Biochemist: How does a small helical binder cover a surface where greasy side chains lie among charged ones? The target is an HTH arsR-type domain-containing protein: MMQLDLVFDALASRPRRQILAYLSEVELSTSDLAERFAMTAPAISRHLSVLEKAGLVTSERRGQFVFYKLNGDNLVNTLTGYAFEVCPVGRPLKQEARALKKRTAKG

The starting minibinder is: PSFLERALREIASRPTPDERFTAALRHARQAVAAPKRSGTRRDRRNAKILLRELIKLLLEEEQ

Structure prediction before any mutation:
Amino acid sequence: MMQLDLVFDALASRPRRQILAYLSEVELSTSDLAERFAMTAPAISRHLSVLEKAGLVTSERRGQFVFYKLNGDNLVNTLTGYAFEVCPVGRPLKQEARALKKRTAKG
Amino acid sequence: PSFLERALREIASRPTPDERFTAALRHARQAVAAPKRSGTRRDRRNAKILLRELIKLLLEEEQ
């Protein structure tokens, strides 16, 4: 069994990558995401289930609503733990993004 | 050109960000599987480089 395979499967879908991008900025409920993506609640719930099973998001109940947030340390740690041996501590995806974006901009 | 060079050229040749990400994902997934089967130092290095490319493309998509 491969946690990495679950991550790859989760990232294979453009809508799921876009959901992750939104969750990198703010925690959102299923209804918030359904509205922003113009999707039904069941469709969004299916995407969120795939992301949660891969460990890329976590959920928390707040009253009658369930909110989701990015588990950015787990995404970066899973991929960097395999890809970047010199990154022994987890980095938030945003911090890694800033470093990669800076290198890409220099060109 | 090496396998790695060909993979990176294929990824860069795709016309859209979604297609580039899809190609990068396929190559990274294959490269990760190779060390589990054969386990050479080159296979592990290829996998690391392709995973870095995948992360780079993922972050570029968020802009």
């Amino acid at each position: 069994m491969m946690q990495l395979d679950l991550v790859f499967d989760a990232l294979a879908s453009r809508p799921r990558r876009q959901i992750l991008a939104y969750l990198s900025e703010v925690e959102l409920s299923t209804s918030d995401l359904a509205e922003r993506f113009a999707m039904t609640a069941p469709a969004i719930s299916r995407h969120l289930s795939v992301l949660e099973k891969a460990g890329l998001v976590t959920s928390e109940r707040r009253g009658q609503f369930v909110f989701y947030k990015l588990n950015g340390d787990n995404l970066v740690n899973t991929l960097t733990g395999y890809a970047f041996e010199v990154c022994p501590v987890g980095r938030p995806l945003k911090q890694e993004a800033r470093a990669l974006k800076k290198r890409t901009a220099k060109g | 050109p090496s396998f790695l060079e060909r993979a990176l050229r294929e990824i860069a040749s795709r016309p859209t960000p979604d297609e580039r990400f899809t190609a990068a994902l396929r190559h990274a997934r294959q490269a990760v599987a190779a060390p589990k089967r054969s386990g050479t130092r080159r296979d592990r290095r290829n996998a690391k480089i392709l995973l870095r490319e995948l992360i780079k493309l993922l972050l570029e998509e968020e802009q």

Structural biologist: Every structure and outcome here is computed from a predicted binding interface, not measured.

Biochemist: Binder E62, in helix 3, rests against target A21. Does E62M retain less predicted affinity than the start?

Structural biologist: No, it holds more, and becomes the best design so far. The pose shifts, M62 reaches target L20, A21 and L75, and binder L59 meets target V76. Methionine probably suits this nonpolar patch better than a carboxylate does.

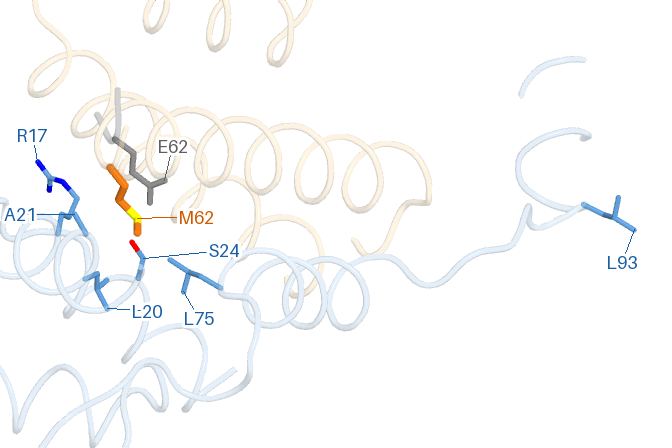
E62M, with the old side chain gray, the new one orange and target residues, including L20, A21 and L75, blue. Each close-up shows one of several predicted models, with close polar atoms joined by dashes; the discussion ignores those that don't recur across predictions.

Biochemist: Binder K36, in helix 2, touches target M1. Is K36R predicted to be better, worse or a tie?

Structural biologist: A tie, so lysine stays. Arginine finds no lasting contact, suggesting that touching the target's first residue matters little.

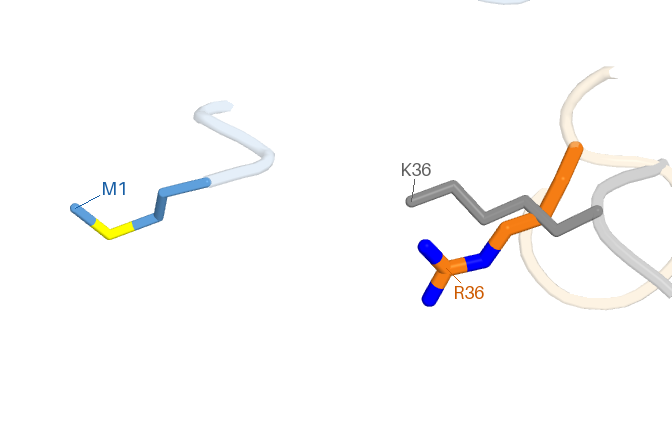
K36R beside target M1.

Biochemist: In helix 2, binder R29 lies against target F8 and forms a salt bridge with D9. What would you expect R29I to do to binding?

Structural biologist: Probably weaken it greatly. The variant cannot be placed reliably on the target. Short, branched isoleucine lacks both arginine's charge and its reach, a likely cause.

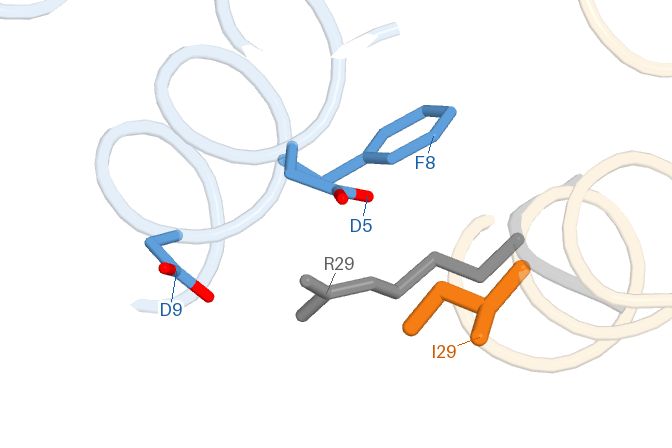
R29I laid onto the earlier pose, with target D5, F8 and D9.

Biochemist: Its neighbour A28 also touches target F8. Does A28F lose predicted affinity against the best design so far?

Structural biologist: Yes, a great deal. F28 contacts target F8 and A83, but the binder shifts: its L51 and L54 leave F8, and its K48 leaves target C87. New contacts with target V76 and V89 do not compensate. The ring seems too bulky for this space.

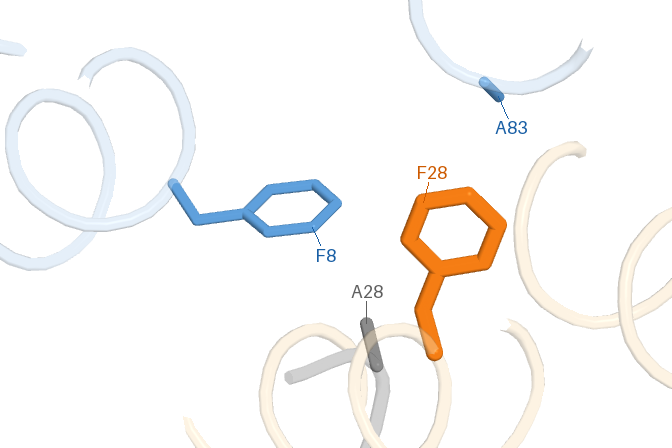
A28F with target F8 and A83.

Biochemist: Binder T40 sits in a loop, without a regular target partner. How would you tag T40S: better, worse or tie?

Structural biologist: A predicted tie. Serine has no partner either, so the lost methyl group appears unimportant.

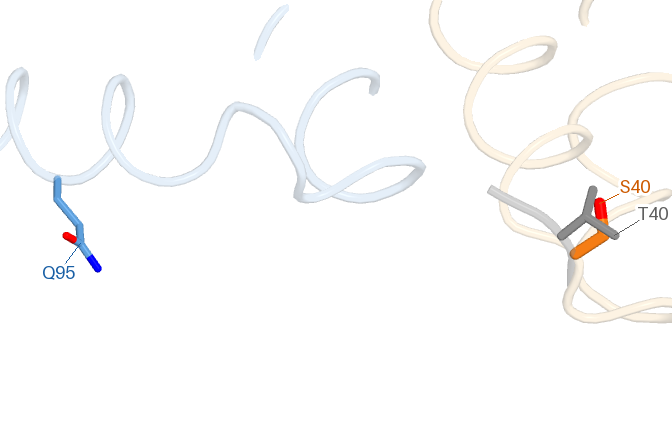
T40S with target Q95.

Biochemist: Binder M62 covers target L20, A21 and L75. What should M62I do to binding, if anything?

Structural biologist: Probably nothing, and methionine stays. Isoleucine keeps L20 and A21 while losing L75, so covering those two with hydrocarbon may be enough.

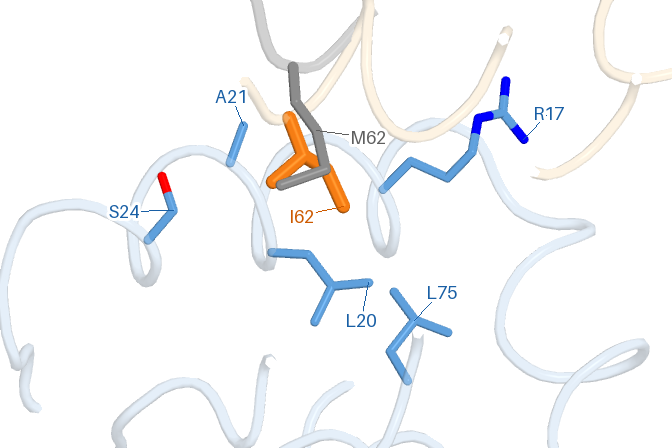
M62I near target L20, A21 and L75, with the old binder laid onto the new pose.

Biochemist: Binder E61, in helix 3, lies along target R17 and pairs with its charge. Is E61K predicted to hold less tightly?

Structural biologist: Yes. Lysine still touches R17, but the salt bridge is gone and the pose moves. Binder L58, L59 and M62 lose contacts with target R17, V76 and L75 respectively, although binder D18 gains target R14 and binder L51 gains target Y82. Repulsion between lysine and arginine is a plausible cause.

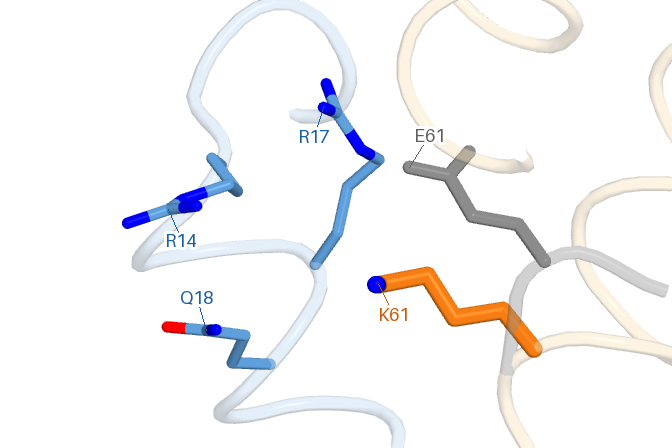
E61K with target R14, R17 and Q18.

Biochemist: Binder R41, in helix 3, makes no persistent target contact. Better, worse or tie for R41Q?

Structural biologist: A tie in the predictions. Glutamine also stays unengaged, and the charge seems dispensable.

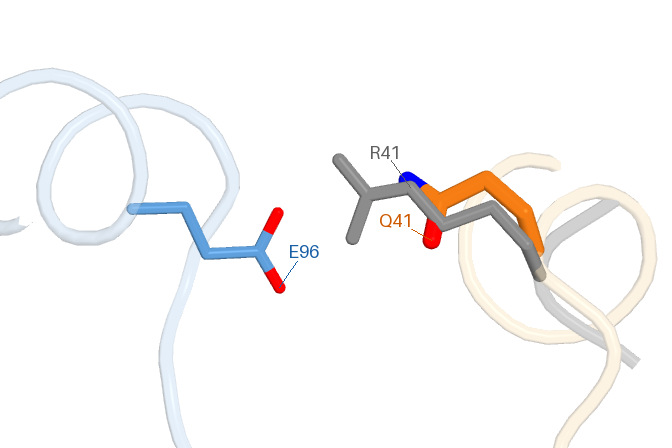
R41Q and target E96, with the old binder laid onto the new pose.

Biochemist: Back to binder A28, against target F8. Would you expect A28S to change binding?

Structural biologist: Probably not. Serine keeps the F8 contact. Set beside phenylalanine, this suggests that small size matters more here than hydrophobicity.

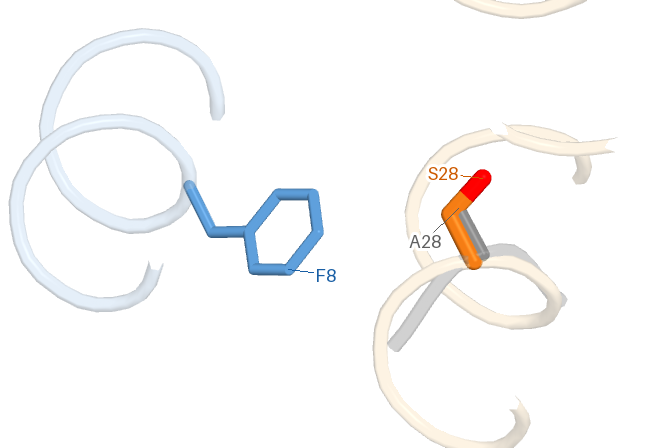
A28S and target F8, with the old binder laid onto the new pose.

Biochemist: Binder R42, in helix 3, has no consistent target partner. Does R42V retain less predicted affinity?

Structural biologist: No, about the same. Valine gains no partner, so its hydrophobic surface presumably goes unused.

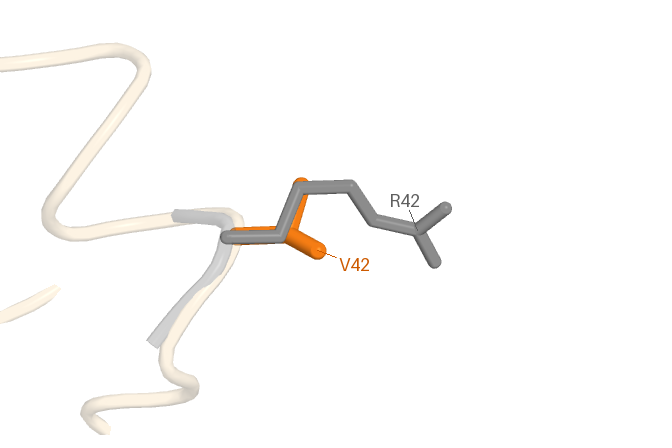
R42V, with the old binder laid onto the new pose and no target residue close enough to draw.

Biochemist: Binder I55, in helix 3, presses against target L79. How would you tag I55D?

Structural biologist: Predicted to be far worse, with no trustworthy bound arrangement. Burying aspartate against leucine would strip water from a charge without offering it a partner, which likely explains the loss.

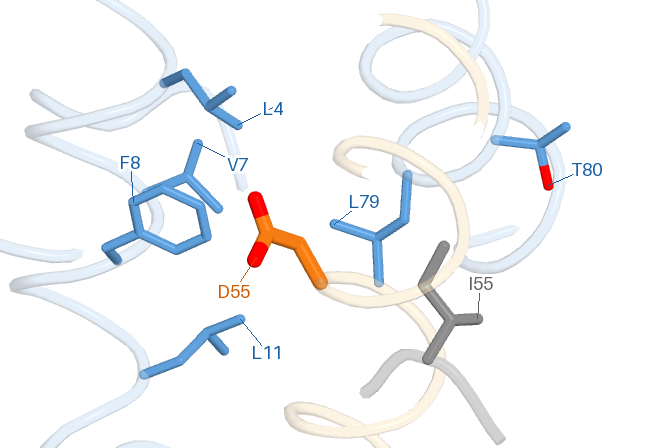
I55D laid onto the earlier pose, with target residues including F8, L11 and L79.

Biochemist: Binder E61 still has its salt bridge to target R17. What do you expect of binding with E61M?

Structural biologist: Probably no change, so glutamate stays. Methionine lies against R17, while binder L58 loses that contact. Binder D18 pairs with target R14, and binder M62 touches target S24 and makes a backbone hydrogen bond with it. The bridge thus looks replaceable, pointing to positive charge as lysine's problem.

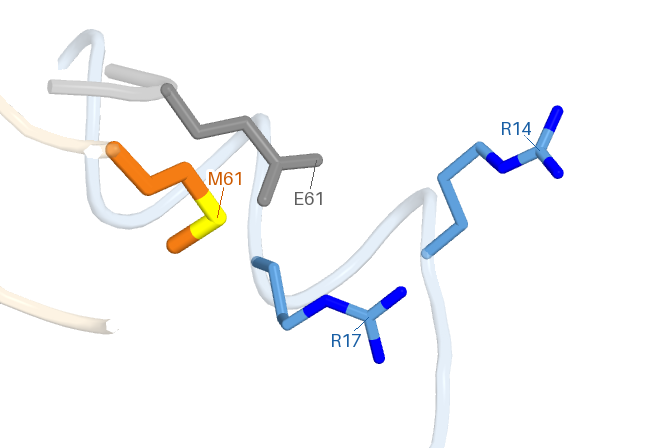
E61M with target R14 and R17.

Biochemist: Binder P35, in helix 2, has no stable hold on the target. Does P35A lower predicted affinity?

Structural biologist: No, it raises it, making E62M+P35A the best design so far. The contacts don't explain this: alanine gains none, while binder R44 loses target C87 and binder M62 loses target L20. Alanine may simply support the helix better than proline.

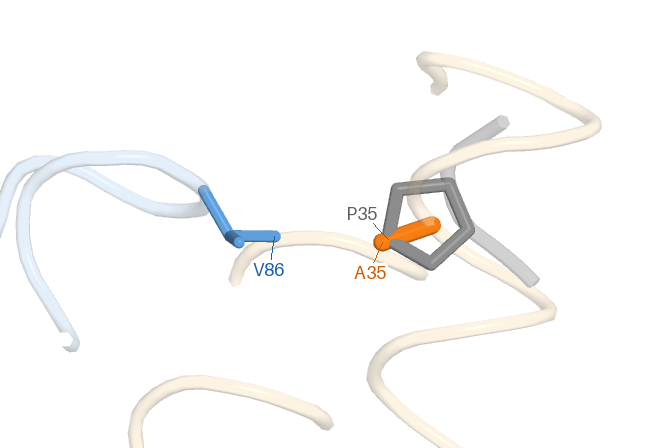
P35A with target V86.

Biochemist: Binder L25, in the same helix, sits on target F8 and A12. Is L25P better, worse or a tie?

Structural biologist: Far worse by prediction, and its placement is uncertain. Proline removes leucine's nonpolar bulk and a backbone hydrogen bond donor, probably disrupting both packing and helix.

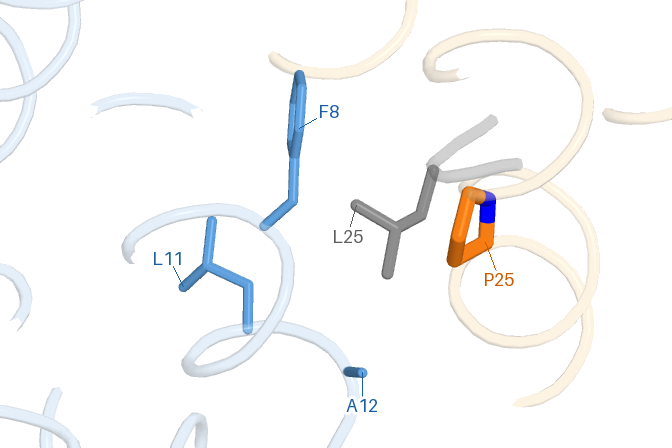
L25P laid onto the earlier pose, with target F8, L11 and A12.

Biochemist: Binder I55 still contacts target L79. What might I55L do to binding?

Structural biologist: Probably strengthen it, and the mutation is carried forward. Leucine touches both V76 and L79 on the target. Binder R44, L51 and M62 gain target V86, Y82 and L20 respectively, while binder L59 loses V76 and M62 loses target L75. Moving the branch away from the backbone may improve the fit while keeping the site nonpolar.

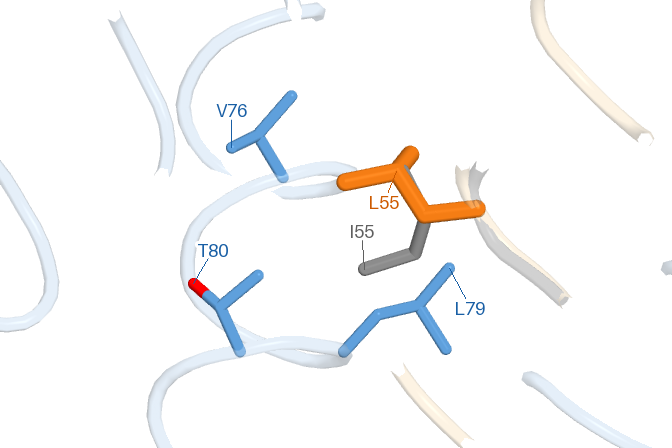
I55L near target V76, L79 and T80, with the old binder laid onto the new pose.

Biochemist: Binder R52, in helix 3, forms a salt bridge with target E96 and leans on L100. Does R52H retain less predicted affinity?

Structural biologist: No, about the same, and arginine stays. Histidine only grazes E96, so those contacts apparently contribute little.

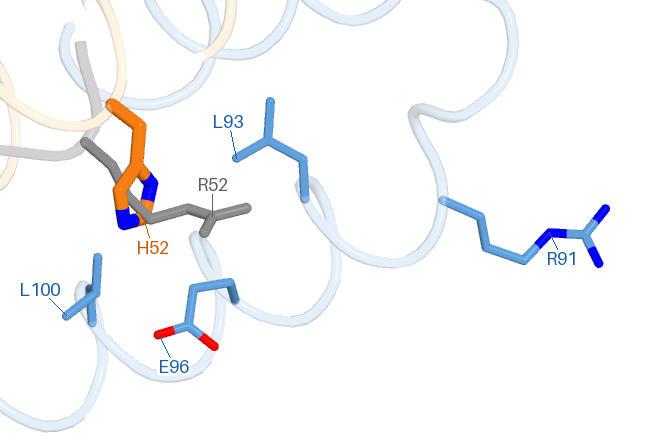
R52H with target residues including E96 and L100.

Biochemist: Which design comes out best overall?

Structural biologist: E62M+P35A+I55L, predicted to be far better than the start, with a confidently modelled interface: PSFLERALREIASRPTPDERFTAALRHARQAVAAAKRSGTRRDRRNAKILLRELLKLLLEEMQ

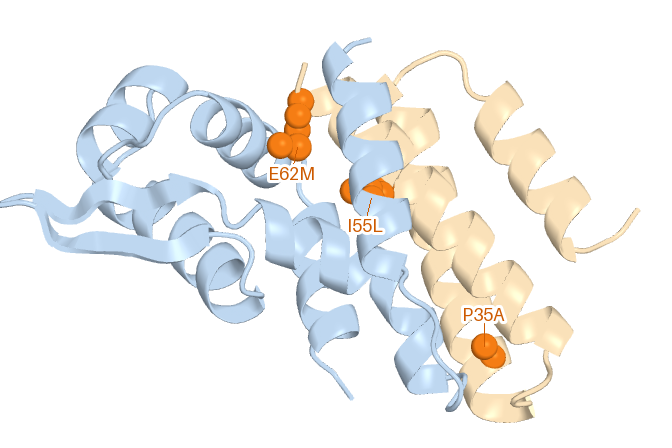
The final complex, with the target pale blue, the binder pale orange and the side chains of E62M+P35A+I55L as orange spheres.

Biochemist: So what does this target want from a binder?

Structural biologist: The predictions favor two helices presenting a nonpolar face. Binder L25, V32, L51 and L54 gather around target F8, while binder F21 and L58 cover target L11, though of these only L25 is varied. Binder position 28 does best small, 55 as leucine against target V76 and L79, and 62 as methionine or isoleucine against target L20 and A21. Alanine is preferred to proline at binder position 35.

Among charges, they favor keeping binder R29 opposite target D9, whereas the salt bridges from binder R52 and E61 appear replaceable. On the binder, they argue against proline at 25, a bulky ring at 28, a negative charge at 55 and a positive charge at 61, facing target R17.